Side-chain replacements in a minibinder against an Alishewanella receiver domain protein

The target is a response regulator receiver domain-containing protein from Alishewanella.

Target sequence: MFNVLFVDDELLLLEAYRRMLRQSPFQCHTLTDSAQVMDFLSQQSVDIVVADQLMPALTGGELLQQLVKKHPAIKRVLISGNLNLVEPAARVAAHSLLEKPCSKAVLLSTLQALMEPA

Starting binder sequence: MNFKKLARKAFEEEDRFLKMYLEIKAKPRRTKKDLETLDRILELYFELVKRYRQIERLRKAVKEGAIAIEEAERRYKELKKEFYEIKAEVNKLN

Folding the sequences together gives this model.
Amino acid sequence: MFNVLFVDDELLLLEAYRRMLRQSPFQCHTLTDSAQVMDFLSQQSVDIVVADQLMPALTGGELLQQLVKKHPAIKRVLISGNLNLVEPAARVAAHSLLEKPCSKAVLLSTLQALMEPA
Amino acid sequence: MNFKKLARKAFEEEDRFLKMYLEIKAKPRRTKKDLETLDRILELYFELVKRYRQIERLRKAVKEGAIAIEEAERRYKELKKEFYEIKAEVNKLN
Repeated sequence: MFNVLFVDDELLLLEAYRRMLRQSPFQCHTLTDSAQVMDFLSQQSVDIVVADQLMPALTGGELLQQLVKKHPAIKRVLISGNLNLVEPAARVAAHSLLEKPCSKAVLLSTLQALMEPA
Repeated sequence: MNFKKLARKAFEEEDRFLKMYLEIKAKPRRTKKDLETLDRILELYFELVKRYRQIERLRKAVKEGAIAIEEAERRYKELKKEFYEIKAEVNKLN
């Protein structure tokens, strides 16, 4: 069972992701506040972080850049409503980029690919 | 094509989804029917979000001149119909 943390300020979207991952090999964790991520990671092992780019306190790109430094083993996914607007530093910090809304099939294949050995 | 009006209606529907979802989640005891309703709300919400993104992509294509106006009108009518079909499904949950 792999632990995936979704970070997005839209509650119903997070609940939809949780529903998509039912009966998958991924245990879904969610946070609506990007400022709480580092504290969450100090208490919970996480294999993948999926972060929304546009969030009030800390953007997804900024969050992933912090993870590169503080939790480099965690796989990093940036999800955005418009990938063309994602700045280069954020793109470099992410292992994968997804455009939201993301279908269940695309989400699962992305997460599965990230957990496969190189 | 009235993208502003359709976007406003989509926002109103998102708020309605949230209210319905939270109202059921707050019940001290939820029936099997309640749980099925929560799942259906999430399904319809996801479909609404997908249509809203398609509407925004169409608006951008029209603004940039990347689509013939006749094709844009056909796409708009189709998306508007799909939006109101989602709204009708939500009304059945009440």

All structures and outcomes here are computed predictions, and none reflects a measured affinity.

1. Changing the binder's arginine 53 to glutamate and lysine 60 to histidine gives a far better predicted binder, which becomes the reference. The starting design has no reliable placement on the target, whereas Glu53 now lies against target Lys100 and His60 against target Leu85. Removing a positive charge beside the lysine plausibly helps, although either replacement could be responsible.

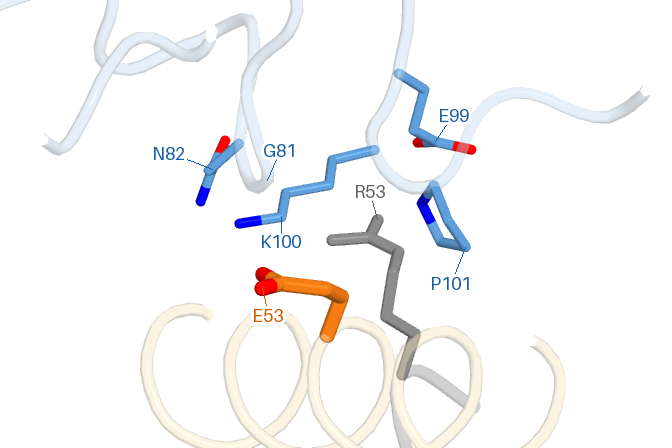
Arginine 53 to glutamate near target Glu99 and Lys100, with the old side chain gray, the new one orange and target residues blue. Each close-up shows one of several predicted models, with close polar atoms joined by dashes; the text goes by what most predictions agree on, which may be fewer bonds.

2. With tyrosine 45 to leucine and glutamate 53 to aspartate, the design ranks far worse. In the reference, Tyr45 covers target Leu12 and Leu13, and Glu53 reaches target Lys100. The variant cannot be placed with confidence, perhaps because the shorter side chains fall short of these partners.

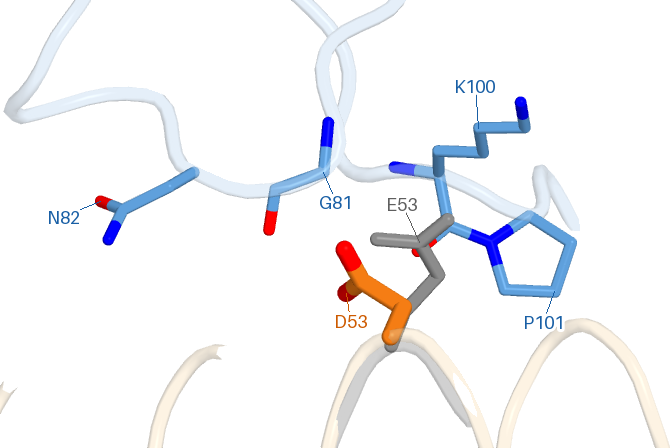
Glutamate 53 to aspartate, overlaid on the reference pose near target Gly81 and Lys100.

3. Glutamate 43 to aspartate with phenylalanine 46 to arginine is expected to reduce affinity greatly. Binder Glu43 only grazes target Arg19, but Phe46 rests on target Met20, Pro101 and Cys102. A charge on this nonpolar patch is the likelier reason that no dependable complex emerges.

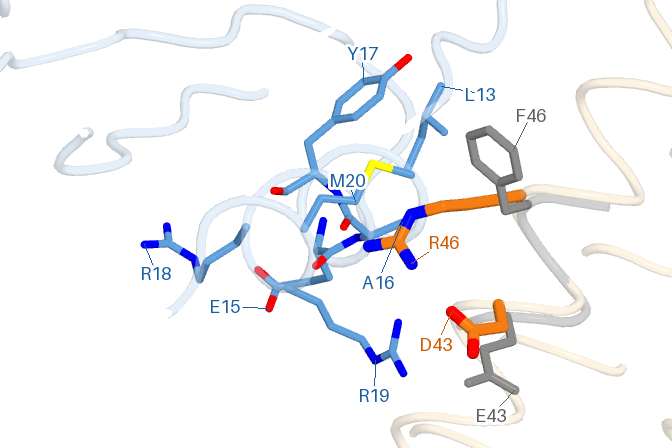
Phenylalanine 46 to arginine and glutamate 43 to aspartate, overlaid on the reference pose near target Arg19 and Met20.

4. Tyrosine 45 to histidine and histidine 60 to glutamate make a poorer predicted binder. His45 still meets target Leu12 and Leu13, but Glu60 only skims target Asn82 and Leu85, the latter probably a poor partner for a carboxylate. Binder Leu42 also loses target Arg19, while Glu53 gains target Gly81.

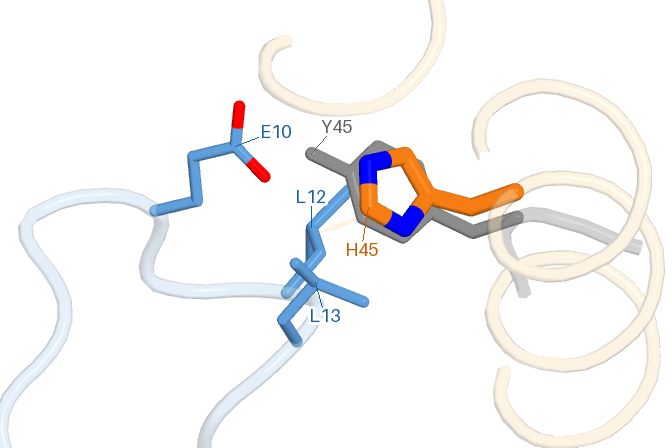
Tyrosine 45 to histidine beside target Glu10, Leu12 and Leu13.

5. Aspartate 39 to lysine and leucine 42 to lysine are predicted to destabilize the complex severely. In the reference, Asp39 forms salt bridges with target Arg19 and Arg22, and Leu42 touches target Leu12, Glu15 and Arg19. Repulsion between the new lysines and these arginines could explain the lack of a reliable binding mode.

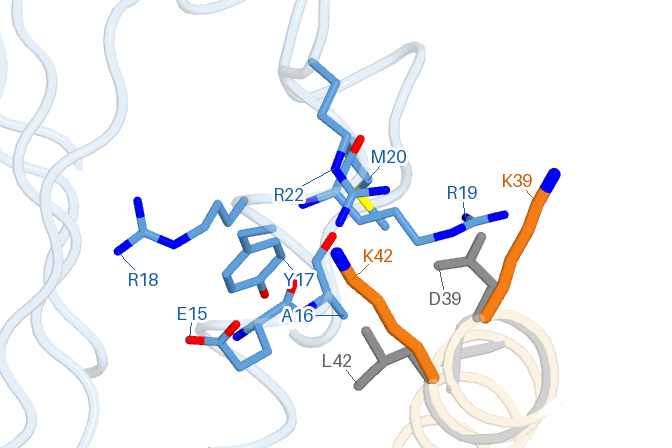
Aspartate 39 and leucine 42 to lysine, overlaid on the reference pose near target Arg19 and Arg22.

6. The design carrying tyrosine 45 to phenylalanine and glutamate 53 to serine is predicted to bind much more weakly. Phe45 keeps target Leu12 and Leu13. Ser53 hydrogen-bonds to the backbone of target Lys100 in place of the glutamate's packing, and binder Arg57 no longer leans on target Gly81. The missing charge may matter, though the missing tyrosine hydroxyl cannot be excluded.

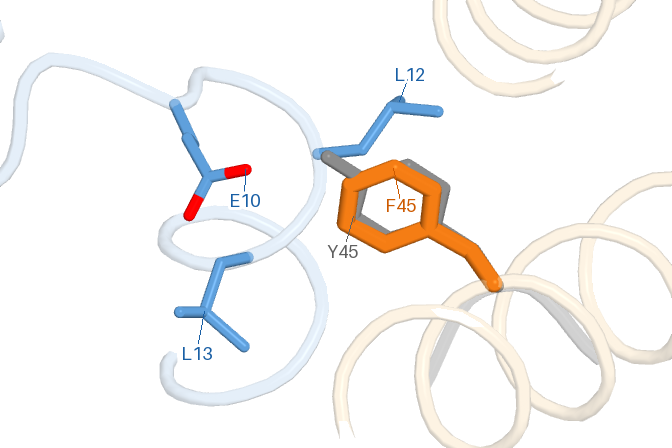
Tyrosine 45 to phenylalanine beside target Leu12 and Leu13.

7. Leucine 18 to phenylalanine with glutamate 53 to leucine ranks far worse. Phe18 retains target Leu12, and Leu53 contacts target Gly81 and Lys100. Binder Leu42 gains target Ala16, while Arg57 loses its packing against target Gly81. So much contact survives that the absence of an acid near the target lysine seems a possible cause.

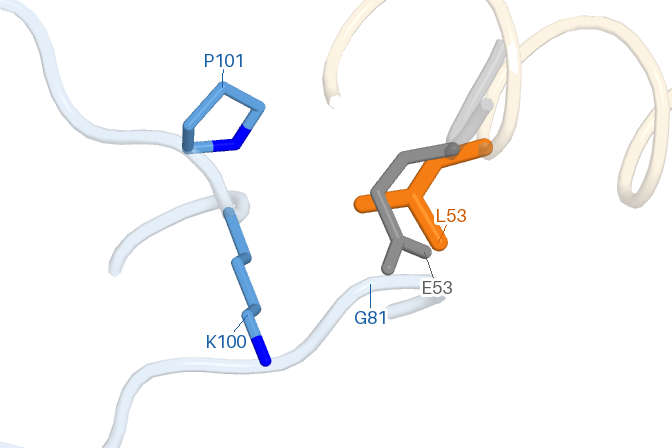
Glutamate 53 to leucine beside target Gly81, Lys100 and Pro101.

8. Glutamate 43 to aspartate and tyrosine 45 to asparagine are expected to enhance affinity, and both enter the reference. Asp43 turns a marginal contact with target Arg19 into a salt bridge. The smaller Asn45 keeps target Leu12 but gives up Leu13, which binder Phe46 now reaches. Binder Leu18 gains target Leu11, and Asp39 adds a backbone hydrogen bond with target Arg19, suggesting a closer overall fit. Since Asp43 is accepted here, Arg46 is the more probable fault in design 3.

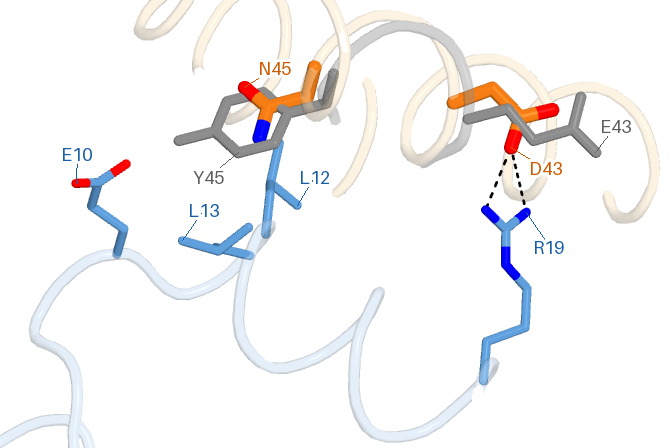
Tyrosine 45 to asparagine and glutamate 43 to aspartate, with target Leu12, Leu13 and Arg19.

9. A far poorer predicted binder results from asparagine 45 to glycine and phenylalanine 46 to tryptophan. The original pair spans target Leu12, Leu13, Met20, Pro101 and Cys102, whereas the variant has no trustworthy placement. Glycine may loosen the binder's second helix, and tryptophan may be too bulky for the patch.

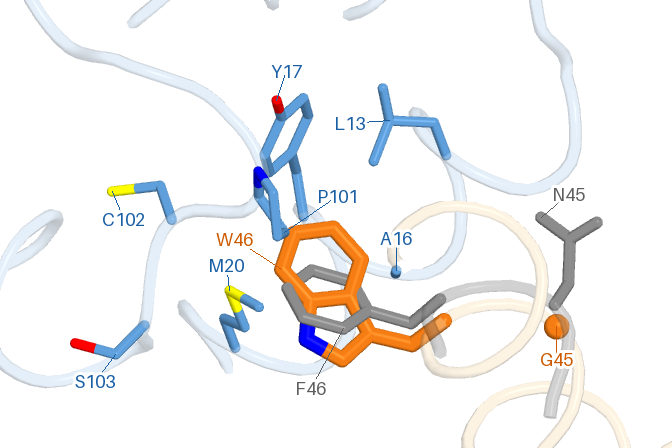
Phenylalanine 46 to tryptophan and asparagine 45 to glycine, with target Leu13, Met20 and Pro101.

10. With glutamate 53 to leucine, histidine 60 to glutamine and lysine 87 to glutamate, the design is predicted to bind more weakly. Leu53 still touches target Gly81 and Lys100 but cannot form the salt bridge that Glu53 makes with that lysine in the current reference. Gln60 leaves target Leu85, and binder Leu18 loses target Leu11. Position 87 has no persistent contact in either form and probably matters least.

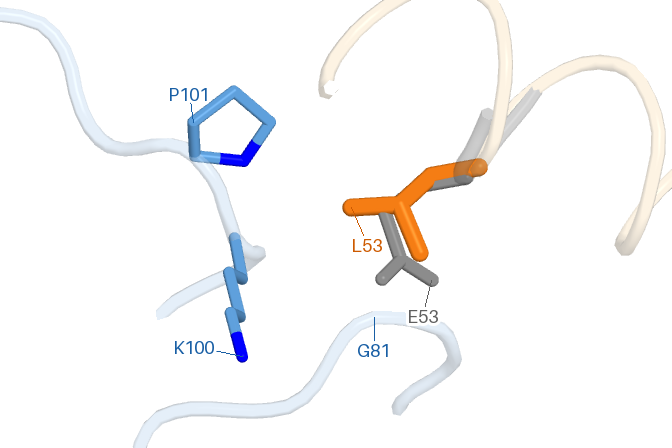
Glutamate 53 to leucine among target Gly81, Lys100 and Pro101.

11. Phenylalanine 11 to lysine, glutamate 14 to glutamine and phenylalanine 17 to leucine are predicted to stabilize the complex, and this design becomes the reference. Phe11 has no lasting partner, but Lys11 forms a salt bridge with target Glu10, and Gln14 removes a negative charge near that same acid. Position 17 only brushes target Leu12 either way. Better charge matching along the binder's first helix is a reasonable inference, although no replacement is tested alone.

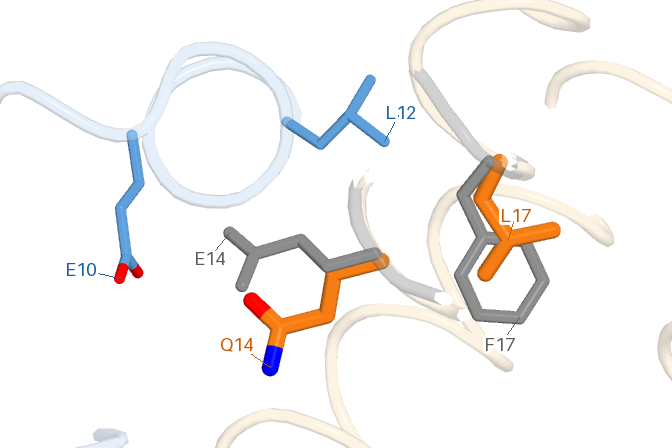
Glutamate 14 to glutamine and phenylalanine 17 to leucine beside target Glu10 and Leu12.

12. Leucine 18 to lysine, isoleucine 69 to glutamate and arginine 74 to lysine leave the ranking about the same, so the reference stands. Lys18 preserves the contacts with target Leu11 and Leu12, presumably through its hydrocarbon stem. Positions 69 and 74, in the binder's third helix, do not engage the target consistently before or after.

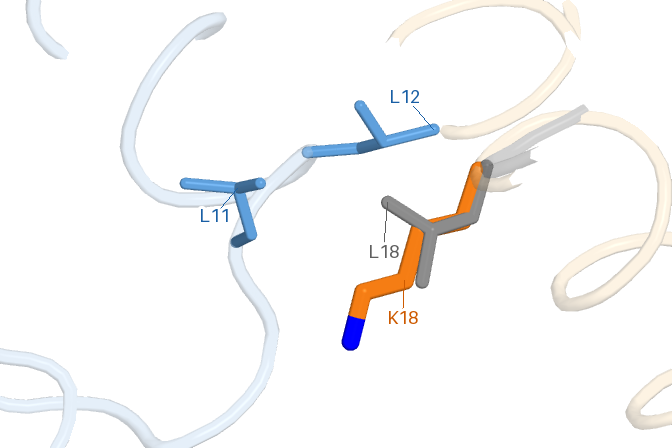
Leucine 18 to lysine beside target Leu11 and Leu12.

13. Predicted affinity is essentially unchanged by leucine 18 to phenylalanine and histidine 60 to phenylalanine, and neither is carried forward. Phe18 keeps target Leu11 and Leu12, and Phe60 keeps target Leu85. Both sites appear to accept different side chains that offer a similar packing surface.

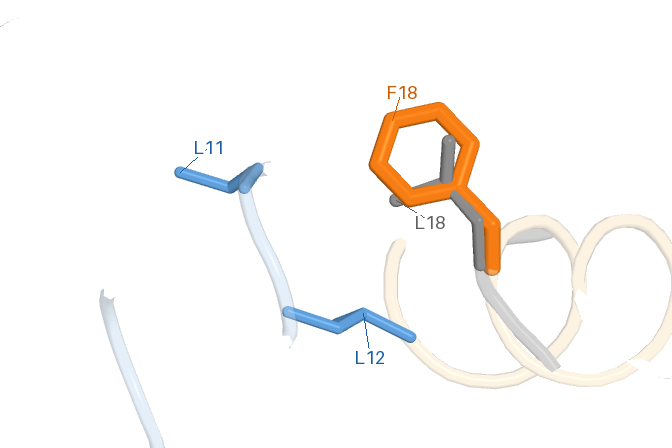
Leucine 18 to phenylalanine beside target Leu11 and Leu12.

14. Leucine 42 to aspartate with lysine 50 to leucine is expected to reduce affinity sharply. Asp42 gains a salt bridge with target Arg19 but abandons Leu12 and Glu15, while position 50 stays on target Pro101. Binder Asp39 loses its backbone hydrogen bond with target Arg19, and binder Asp43 and Glu53 lose their salt bridges. One new ion pair apparently cannot repay the disruption of an existing network.

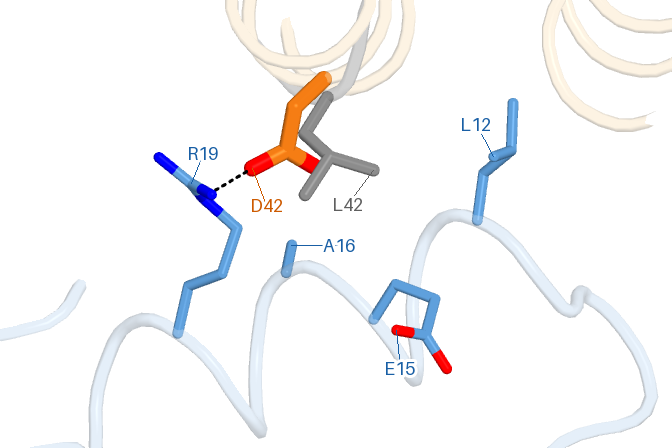
Leucine 42 to aspartate among target Leu12, Glu15, Ala16 and Arg19.

15. The design with lysine 11 to asparagine and isoleucine 41 to arginine ranks far worse. Its position on the target is uncertain. Asparagine cannot sustain the salt bridge with target Glu10, and arginine brings charge to where Ile41 meets target Leu12, so either could contribute.

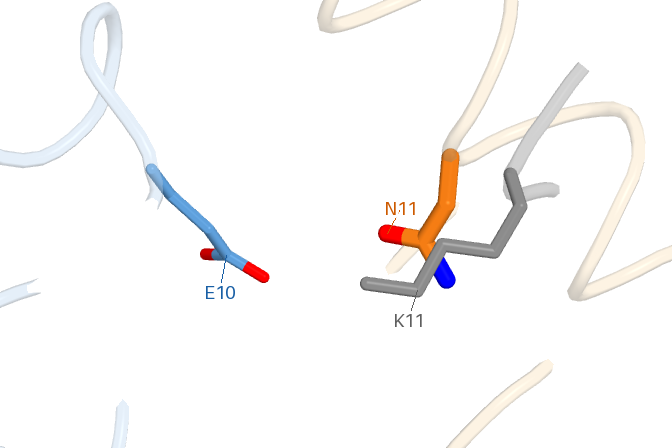
Lysine 11 to asparagine, overlaid on the reference pose near target Glu10.

16. Tyrosine 21 to lysine, asparagine 45 to valine and glutamate 53 to aspartate are predicted to destabilize the complex greatly. In the reference, Tyr21 and Asn45 both touch target Leu12, and Glu53 pairs with target Lys100. As in design 2, a variant containing Asp53 finds no convincing arrangement, which suggests that reach matters as well as charge, although other replacements accompany it both times.

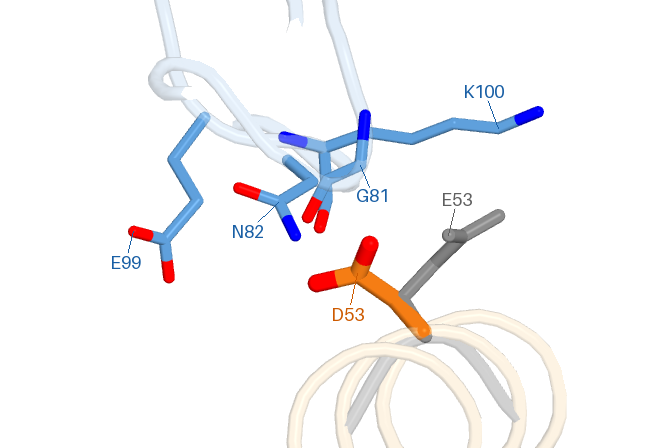
Glutamate 53 to aspartate, overlaid on the reference pose near target Gly81, Glu99 and Lys100.

17. Leucine 18 to threonine, leucine 42 to methionine and phenylalanine 46 to tryptophan give a poorer predicted binder. Thr18 loses target Leu11, Met42 loses target Leu12, and Trp46 retains only target Pro101. Binder Arg57 also stops packing against target Glu99. A new hydrogen bond from binder Tyr21 to target Glu15 and a contact from binder Leu22 to target Leu11 seem insufficient to offset the thinner nonpolar coverage.

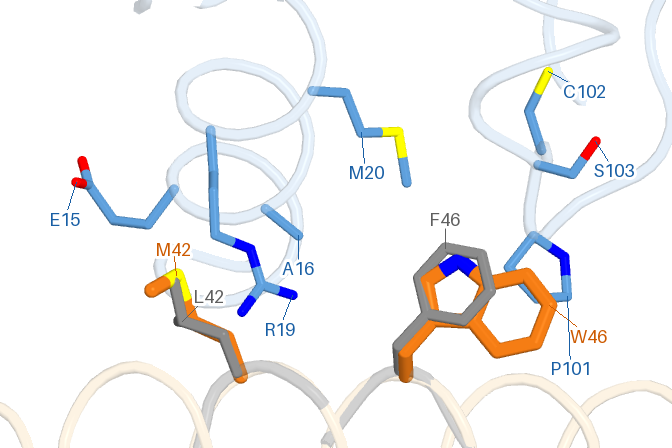
Phenylalanine 46 to tryptophan and leucine 42 to methionine, with target Arg19, Met20 and Pro101.

18. With tyrosine 21 to isoleucine and glutamate 53 to isoleucine, the design is predicted to bind more weakly. Both positions keep their neighbours, but Ile53 cannot form a salt bridge with target Lys100. Binder Phe46 loses target Leu13, and Arg57 loses packing against target Gly81 and Asn82. These losses apparently outweigh new contacts from binder Gln14, Lys25 and Val49 to target Glu10, Glu15 and Leu13, respectively.

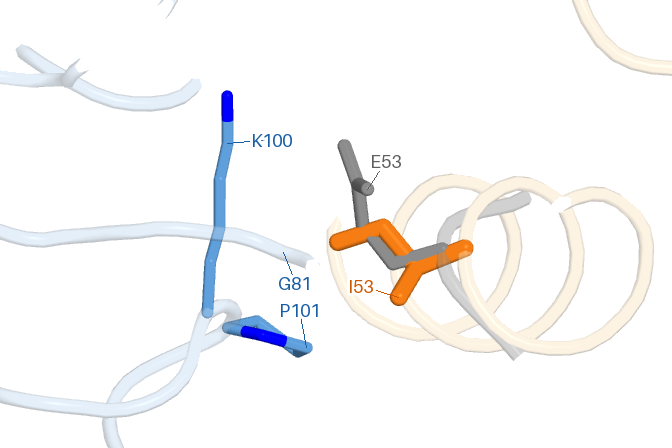
Glutamate 53 to isoleucine beside target Gly81, Lys100 and Pro101.

19. The combination of phenylalanine 46 to tyrosine, valine 49 to glutamate and histidine 60 to glutamate ranks far worse. Tyr46 holds only target Pro101, and Glu60 loses target Leu85. Where Val49 rests on target Lys100 and Pro101, Glu49 forms a salt bridge with the lysine, seemingly taking it from binder Glu53. Binder Arg57 also loses packing against target Gly81, although Tyr21 gains a hydrogen bond to target Glu15.

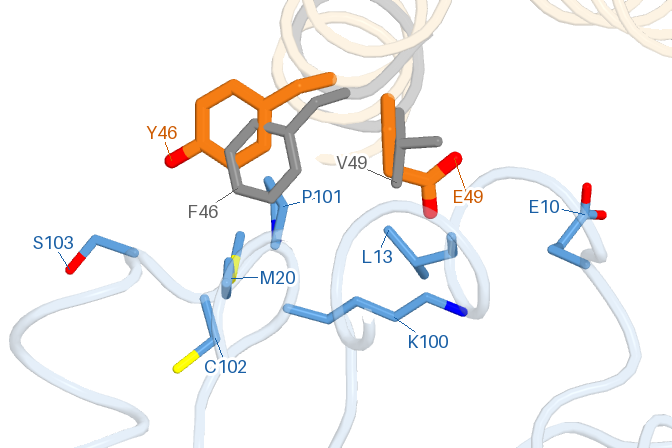
Phenylalanine 46 to tyrosine and valine 49 to glutamate, with target Met20, Lys100 and Pro101.

Design 11 is the best overall and ranks far better than the start. It combines the replacements of designs 1, 8 and 11, and its interface is predicted with confidence.

Final binder sequence: MNFKKLARKAKEEQDRLLKMYLEIKAKPRRTKKDLETLDRILDLNFELVKRYEQIERLRHAVKEGAIAIEEAERRYKELKKEFYEIKAEVNKLN

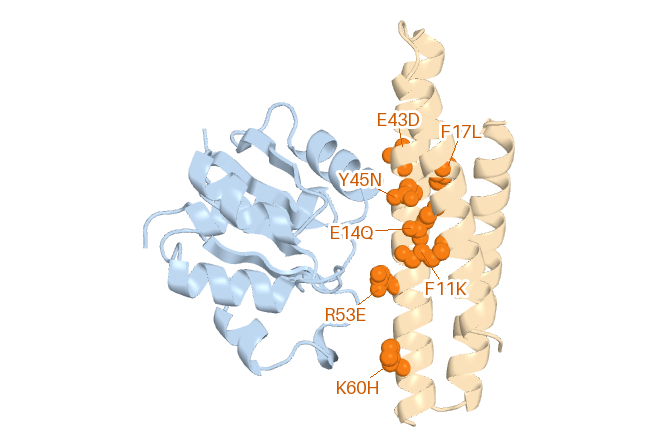
The final complex, with the target pale blue, the binder pale orange and side chains that differ from the start as orange spheres.

The predictions favor a binder whose second helix carries a nonpolar centre flanked by matched charges, although the grouped replacements make each preference an inference. At the centre, they favor phenylalanine at 46 against target Leu13, Met20, Pro101 and Cys102, with binder Tyr21, Ile41, Leu42 and Asn45 around target Leu12. On the flanks, they favor aspartates at 39 and 43 for target Arg19, glutamate at 53 for target Lys100, and lysine at 11 with a neutral residue at 14 for target Glu10. Binder Arg57, never varied, links target Gly81, Asn82 and Glu99. Position 60 suits a histidine or phenylalanine ring against target Leu85, and position 18 accepts leucine, lysine or phenylalanine.

The predictions disfavor designs with arginine, tryptophan or tyrosine at binder position 46, charge at 41 or 42, a shorter or uncharged residue at 53, glutamate or glutamine at 60, or an added acid that competes for an already paired target residue.